The starting design is a 63-residue helical minibinder set against a nucleotidyltransferase from Cytophagia.

Target sequence: MEEEYLNLLRHFHAAGVEYVVVGGYAVIAHGFPRTTGYLDLLVRPSVANAQRVVKALGQFGYTRGEFEEADFVTVPNFISFNTKGVWIDLLTELQGVGFDEAFSTGLELVFDNVPVRYIGLTALRAAKQASGRPQDLRDLENLPS

Starting binder sequence: REISYEDFKEGISIQAKRGLGLDFSDEEVEELVQEYLKKNGLENSPLTARDFYNLSQEVKKRF

The two are predicted to dock like this:
């Protein structure tokens, strides 16, 4: 995982942001090594969590109103940004899977003392099935049952 | 924080491919970005994550 991603996730952890890693990095975490170009984070779309997300992004370096609380309570929403050449996506909705299911059935890995929460395999498969894009179908073929 | 012009263009291309299945040429992306800058009076301003979100939304709506 890129160092800049861990830097963001360190700030999210410190601010108490409720999130789950989904998408390509979750596929890798579940045992299908493939390339991916983004870190995809599903965030809980509550007022309290939106405040924590904006606070964490401010501490990470976004201090000029680039992100607003409304961005993270609006469902669906998809917010992308580039930091030091890498792309991060923040989502308020995942097709086929609610936040509570993605979060409560997830798993936690630790990188450089940063706990990182990933979507669980069953929820990941459900999301890929619901989305149904060509890469999603390829991921389903290669993920454990 | 600010996004480089090249990263901004790359991002619009990526979003169009991921979200719409569209393979914009470099020239098409350039036109979209320049149209956005002119429309919003941003030709001499740094590009931000807010600008990227706004153009991404316009592209999804338009295409």
């Amino acid at each position: 995982m890129e160092e800049e991603y861990l830097n963001l996730l360190r700030h999210f952890h410190a601010a108490g942001v409720e999130y789950v890693v989904v998408g390509g990095y979750a596929v890798i975490a579940h045992g299908f090594p493939r390339t991916t170009g983004y870190l995809d984070l599903l965030v809980r779309p509550s007022v309290a969590n939106a405040q924590r997300v904006v606070k964490a992004l401010g501490q990470f370096g976004y201090t000029r109103g680039e992100f607003e609380e409304a961005d993270f309570v609006t469902v669906p929403n998809f917010i992308s940004f580039n930091t030091k050449g890498v792309w991060i996506d923040l989502l308020t909705e995942l097709q086929g899977v609610g936040f509570d299911e993605a979060f409560s059935t997830g798993l936690e890995l630790v990188f450089d003392n940063v706990p990182v929460r990933y979507i669980g395999l069953t929820a990941l498969r459900a999301a890929k099935q619901a989305s149904g894009r060509p890469q999603d179908l390829r991921d389903l073929e290669n993920l454990p049952s | 924080r600010e996004i480089s012009y090249e990263d901004f263009k790359e991002g619009i291309s990526i979003q169009a491919k991921r979200g719409l299945g569209l393979d914009f040429s470099d020239e098409e992306v350039e036109e979209l970005v320049q149209e956005y800058l002119k429309k919003n009076g941003l030709e001499n301003s740094p590009l931000t994550a807010r600008d990227f979100y706004n153009l991404s939304q316009e592209v999804k709506k338009r295409f």

All structures and binding outcomes here are computed, not measured.

Binder helices 1 and 3 lie across target strands bearing Phe78, Ser80 and Trp87. Binder Arg18 pairs with target Asp40 and Asp89, and binder Arg50 with target Asp71, while the binder's N-terminal Arg1 reaches target Phe60 and Tyr62. Every swap is in the binder, and each mutant is built on, and compared with, the best design so far.

## Mutant 1: p.Arg1Met, p.Lys60Ala

Arg1 forms a salt bridge with target Glu4, rests against Phe60 and Tyr62, and hydrogen-bonds to Phe60, Glu66 and Thr83. Binder Lys60, in helix 3, grazes target Phe78. Given both swaps, predicted binding drops sharply. No reliable bound arrangement emerges, so contacts cannot explain the loss, and neither swap can be singled out.

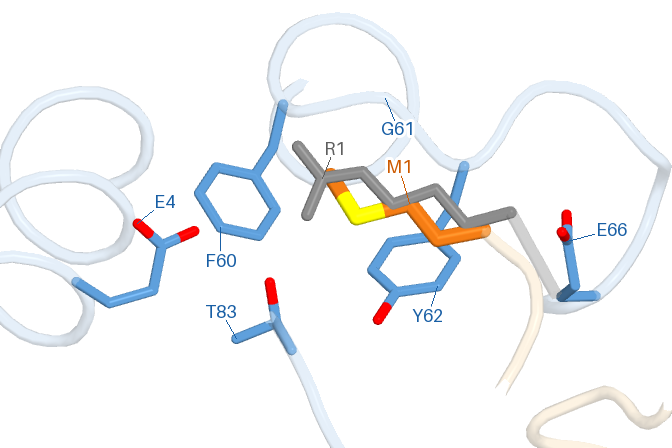
The p.Arg1Met site, with the old side chain gray, the new one orange, and target residues including Glu4, Phe60 and Tyr62 blue. Here and below, any dashes link polar atoms that lie close in one sampled model; only those that persist from model to model count as bonds in the text.

## Mutant 2: p.Ile14Pro

Ile14, in helix 1, leans on target Tyr38. Modelled target engagement is greatly reduced by the swap, and the binder's placement becomes uncertain. Proline lacks the backbone NH that a helix uses for hydrogen bonding, so it probably distorts helix 1.

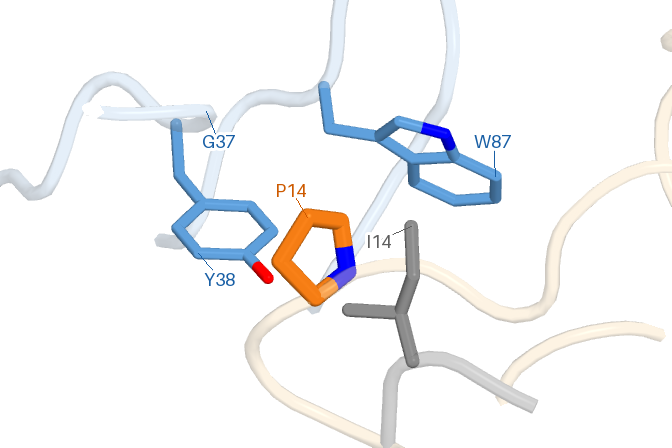
The p.Ile14Pro mutant laid onto the earlier pose, beside target Gly37, Tyr38 and Trp87.

## Mutant 3: p.Gly19His

Gly19, in helix 1, has no lasting contact with the target. Should the binder carry histidine here, its affinity is predicted to rise. His19 meets target Phe78 and hydrogen-bonds to Asp89; a ring with polar nitrogens plausibly suits this mixed aromatic and acidic patch. Elsewhere, binder Gln57 gains a hydrogen bond to target Asn77, while binder Asp7 and Glu10 release target Asn82 and Trp87. The swap is carried forward.

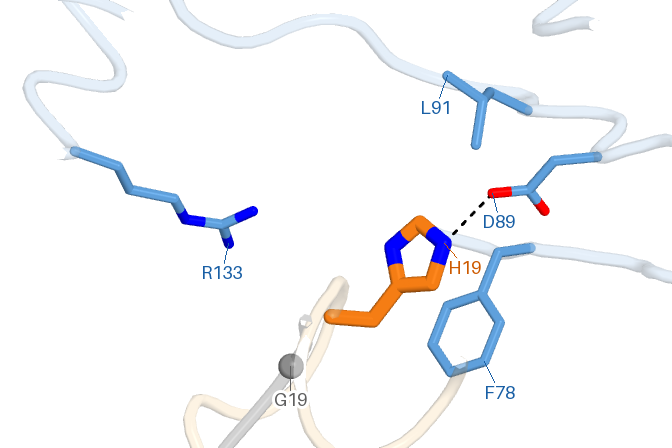
The p.Gly19His site with target Phe78, Asp89, Leu91 and Arg133.

## Mutant 4: p.Gln57Lys

Gln57, in helix 3, makes that hydrogen bond to target Asn77. The complex bearing lysine is expected to be much looser than with the best design so far. Lys57 finds no steady partner, and binder Gln15 stops packing against target Ser80. In this background, nothing seems to compensate for those losses.

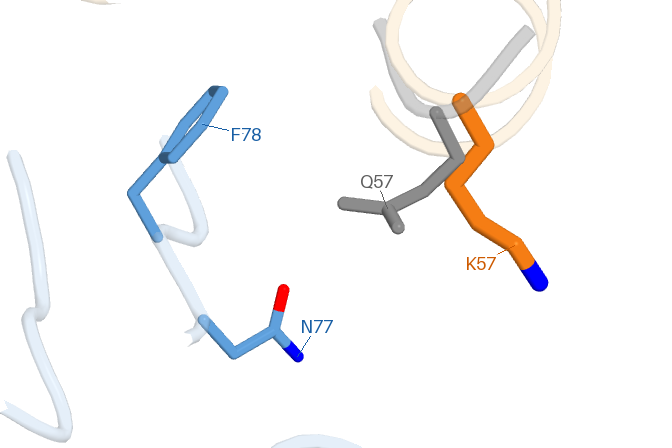
The p.Gln57Lys site with target Asn77 and Phe78.

## Mutant 5: p.Arg18Pro, p.Arg50Met, p.Phe52Val

Arg18, in helix 1, bridges target Asp40 and Asp89. In binder helix 3, Arg50 pairs with target Asp71, and Phe52 covers target Ser80 and Trp87. This mutant shows far weaker predicted binding and has no dependable docked position. Lost charge pairs, a smaller hydrophobic side chain and a proline within a helix could all contribute.

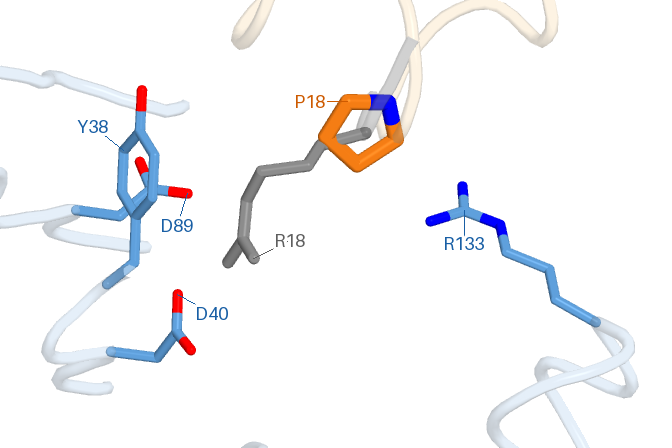
The p.Arg18Pro site, laid onto the earlier pose, with target Tyr38, Asp40, Asp89 and Arg133.

## Mutant 6: p.Arg1Lys, p.Ile14Ala, p.Tyr53Phe

Arg1 touches target Glu4, Phe60, Tyr62 and Thr83, and binder Ile14 touches target Tyr38. Tyr53, in binder helix 3, lies against target Asp71 and Ile79 and hydrogen-bonds to Asn77. With these swaps, computed binding drops steeply, and the binder cannot be placed with confidence. Each swap trims a contacting side chain, including the hydroxyl of Tyr53, but their shares of the loss are unknown.

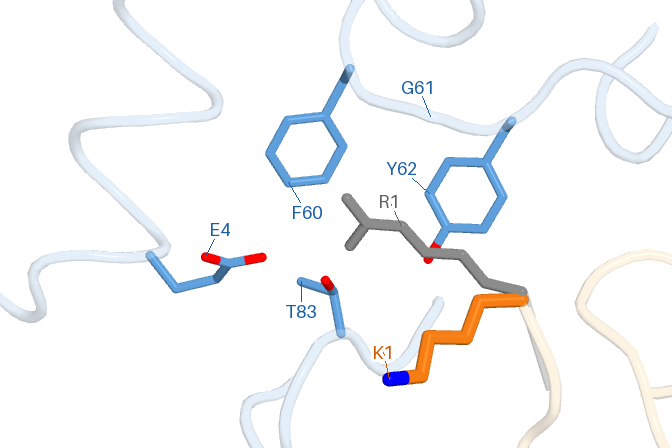
The p.Arg1Lys site, laid onto the earlier pose, with target Glu4, Phe60, Tyr62 and Thr83.

## Mutant 7: p.Arg1Tyr, p.Ile14Leu, p.Lys60Asn

Arg1 and Ile14 start with the same partners, while binder Lys60 hydrogen-bonds to the backbone of target Pro76. Predicted engagement is much reduced relative to the best design so far. Tyr1 still meets target Phe60 and Tyr62 but loses Glu4 and Thr83. Binder Leu14 keeps target Tyr38, and binder Asn60 reaches target Phe78. With hydrogen bonds also gained elsewhere, the contacts do not readily explain so large a fall.

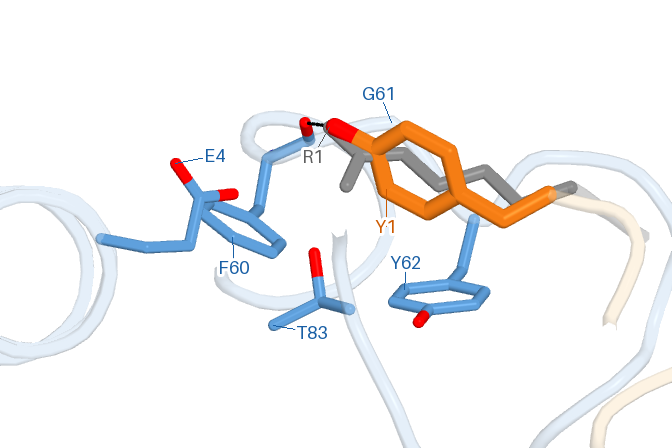
The p.Arg1Tyr site with target Glu4, Phe60, Tyr62 and Thr83.

## Mutant 8: p.Arg50Leu

Besides pairing with target Asp71, Arg50 runs along target Glu66 and Glu68 and hydrogen-bonds to the Glu66 backbone. Should the binder carry leucine, its affinity is expected to fall a long way. Leu50 only rests against Glu66, and binder Ala49 loses target Glu66 and Phe67. A short, neutral side chain seems a poor match for this acidic stretch.

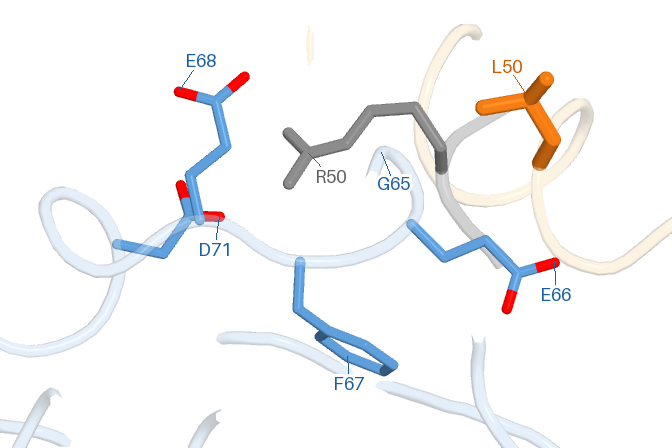
The p.Arg50Leu site with target Glu66, Phe67, Glu68 and Asp71.

## Mutant 9: p.Gln15Met, p.Arg18Lys

In helix 1, Gln15 hydrogen-bonds to target Ser80, and Arg18 lies on target Tyr38 while pairing with Asp40 and Asp89. The modelled complex with both swaps is tighter than with the best design so far. Met15 settles against target Phe78, and binder Lys18 keeps both salt bridges but leaves Tyr38. Hydrophobic contact added without sacrificing charge may explain the gain, though neither swap is isolated. Both are kept.

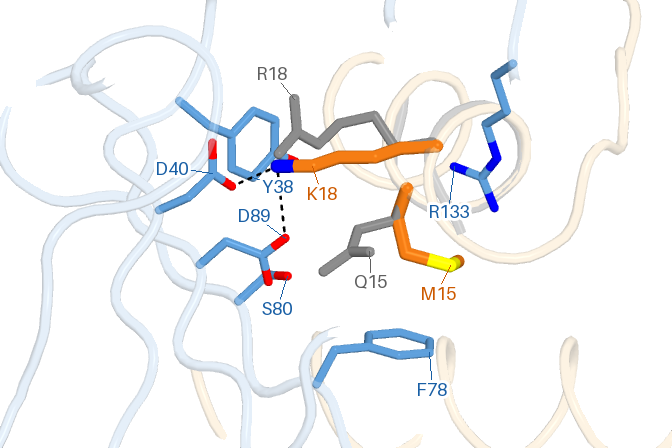
The p.Gln15Met and p.Arg18Lys sites with target Tyr38, Asp40, Phe78, Ser80 and Asp89.

## Mutant 10: p.Arg1Met

Arg1 still combines polar links to target Glu4 and Thr83 with packing against Phe60 and Tyr62. The methionine mutant shows essentially unchanged predicted binding. Met1 gives up those links, lies along target Phe60, Gly61 and Tyr62, and hydrogen-bonds to Glu66 through its own backbone. The salt bridge therefore looks dispensable here. With no gain, Arg1 stays.

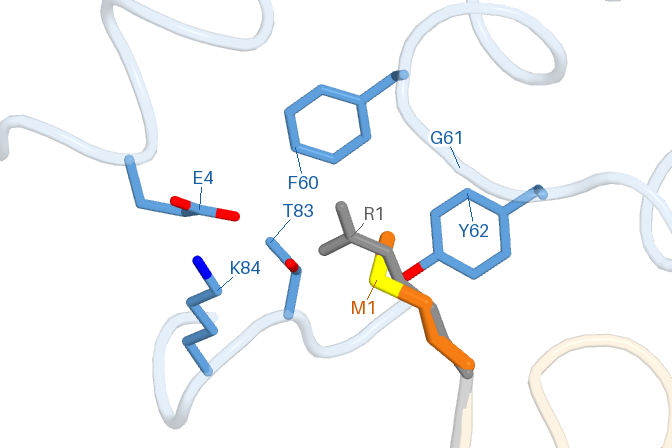
The p.Arg1Met site with target Glu4, Phe60, Gly61, Tyr62 and Thr83.

## Mutant 11: p.Glu30Lys, p.Ser56Met, p.Gln57Lys

Glu30, in helix 2, has no regular target partner. In helix 3, Ser56 just brushes target Phe78, and Gln57 hydrogen-bonds to target Asn77. Given all three swaps, predicted binding rises. Neither lysine holds a contact, but Met56 presses on target Phe78, and binder Met15 shifts from that ring toward target Tyr38 and Ser80. This packing may offset p.Gln57Lys, which is costly alone in mutant 4, although the background also differs. All three are carried forward.

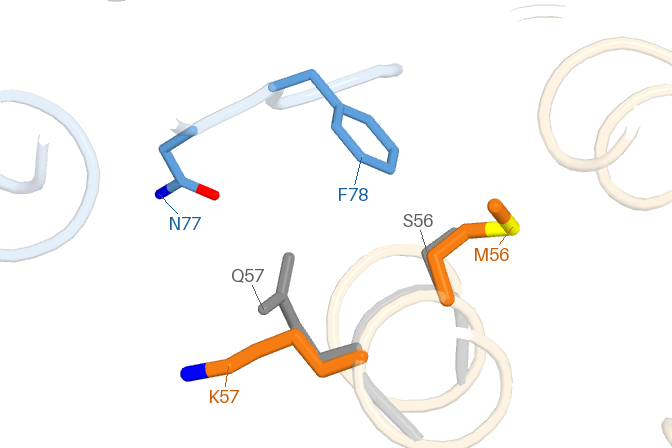
The p.Ser56Met and p.Gln57Lys sites with target Asn77 and Phe78.

## Mutant 12: p.Phe52Asn

Phe52 sits over target Ser80 and Trp87. Computed engagement with asparagine here is far below that of the best design so far, and no trustworthy pose results. A small polar amide probably cannot replace the broad nonpolar surface that phenylalanine offers the tryptophan.

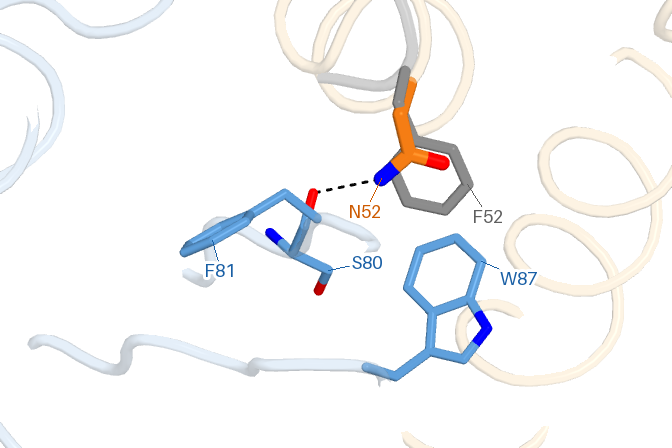
The p.Phe52Asn site with target Ser80, Phe81 and Trp87.

## Mutant 13: p.Met15Ile

Met15 now nestles among target Tyr38, Ser80, Trp87 and Asp89. Should the binder carry isoleucine, its affinity is predicted to fall. Ile15 keeps Ser80 and picks up target Phe78 but misses the other partners. Since both side chains are hydrophobic, methionine's reach and flexibility likely make the difference.

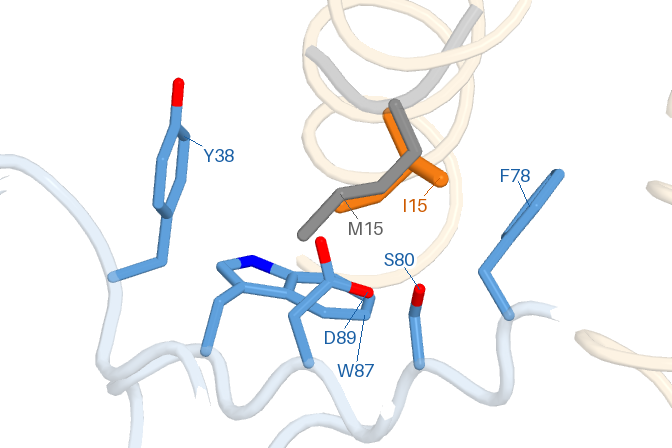
The p.Met15Ile site with target Tyr38, Phe78, Ser80, Trp87 and Asp89.

## Mutant 14: p.Arg1Trp, p.Phe52Tyr, p.Met56Ile

Arg1 lines target Phe60 through Tyr62, binder Phe52 covers target Ser80 and Trp87, and binder Met56 meets target Phe78. The complex bearing these swaps is expected to be far looser, and its geometry is unresolved. Extra bulk, an added hydroxyl or branching near the backbone might each spoil the fit, but their effects cannot be separated.

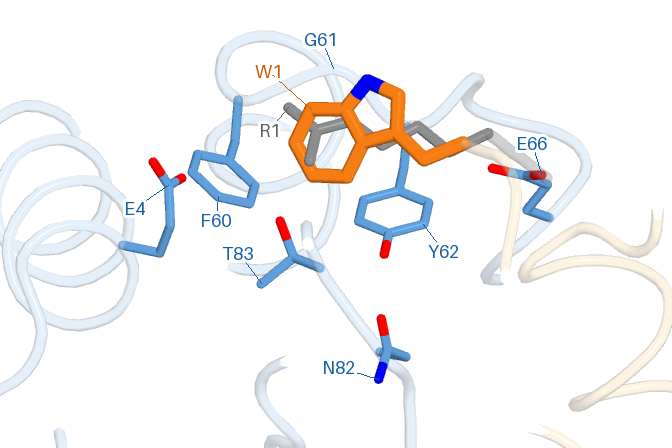
The p.Arg1Trp site with target Glu4, Phe60, Tyr62, Glu66 and Asn82.

## Mutant 15: p.Arg50Ala

Arg50 pairs with target Asp71, lies along Glu66 and Glu68, and hydrogen-bonds to the backbones of Gly65 and Glu66. The alanine mutant shows greatly reduced binding in the prediction. Ala50 retains only a touch on Glu66, and binder Tyr53 loses its hydrogen bond to target Asn77, as also happens with leucine. Together, the two swaps suggest that this site depends on arginine's charge, length and hydrogen-bond donors.

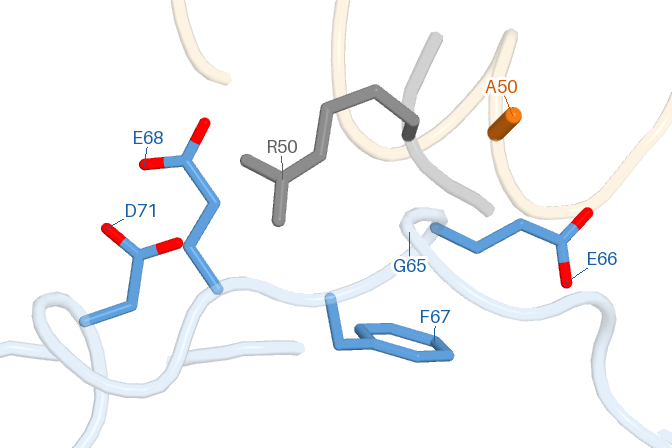
The p.Arg50Ala site with target Gly65, Glu66, Glu68 and Asp71.

## Mutant 16: p.Arg1Met, p.Ile14Met, p.Lys60Val

Arg1 holds target Glu4, Glu66, Thr83 and the stretch from Phe60 to Tyr62. Binder Ile14 touches target Tyr38, and binder Lys60 now has no stable contact. Given these swaps, modelled binding rises. Met1 keeps that stretch and Glu66, Met14 spans target Tyr38 and Trp87, and Val60 joins the packing around target Phe78. Binder Met15 gives up Trp87. Because p.Arg1Met alone is neutral in mutant 10, the gain may come from the other two swaps, though neither is tested alone. All three are kept.

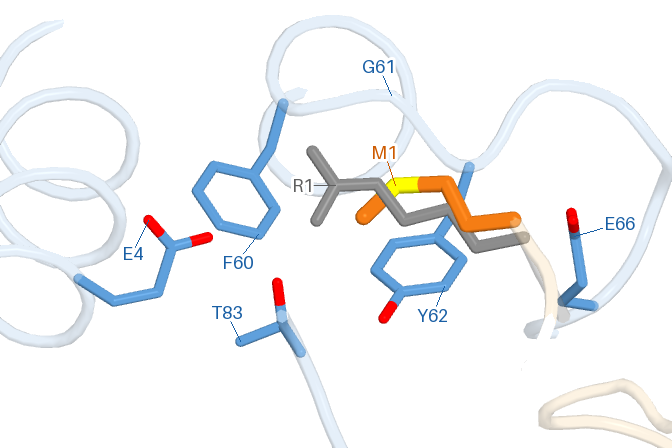
The p.Arg1Met site with target Glu4, Phe60, Gly61, Tyr62 and Glu66.

## The resulting design

Mutant 16 is the best overall, with a confidently modelled interface and far stronger predicted binding than the starting design. It carries p.Arg1Met, p.Ile14Met, p.Gln15Met, p.Arg18Lys, p.Gly19His, p.Glu30Lys, p.Ser56Met, p.Gln57Lys and p.Lys60Val.

Final binder sequence: MEISYEDFKEGISMMAKKHLGLDFSDEEVKELVQEYLKKNGLENSPLTARDFYNLMKEVVKRF

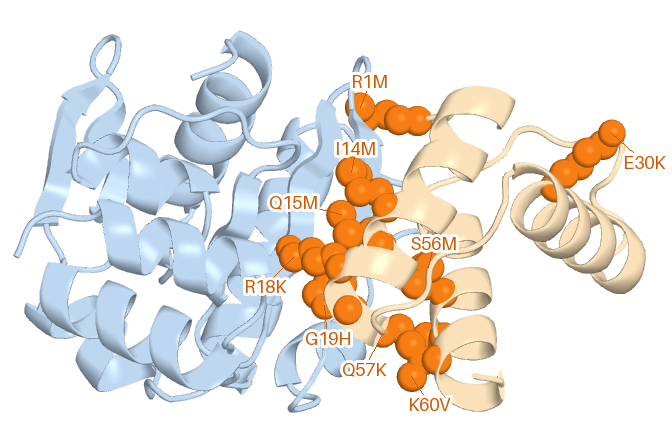
The whole final complex, target pale blue and binder pale orange, with side chains that differ from the start as orange spheres.

## What this target wants

The predictions favor nonpolar cover for the target's aromatic residues. Binder Met14, Met15 and Phe52 serve the patch around target Tyr38, Ser80 and Trp87, while binder His19, Met56 and Val60 surround target Phe78, with the histidine also hydrogen-bonding to target Asp89. Single swaps support Met15, His19 and Phe52; the others are supported only in combination.

They also favor long, positive side chains facing the acidic sites: binder Arg50 at target Asp71 and the adjoining loop, and lysine or arginine at binder position 18 for target Asp40 and Asp89. Binder position 1 accepts arginine or, in the later backgrounds, methionine. Binder Tyr53 stays against target Asn77 and Ile79, though it is never tested alone.

The predictions disfavor proline in helix 1, leucine or alanine at binder position 50, a small polar residue at 52 and branched isoleucine at 15. Giving up the hydrogen bond from binder Gln57 is risky, and is tolerated here only alongside other swaps.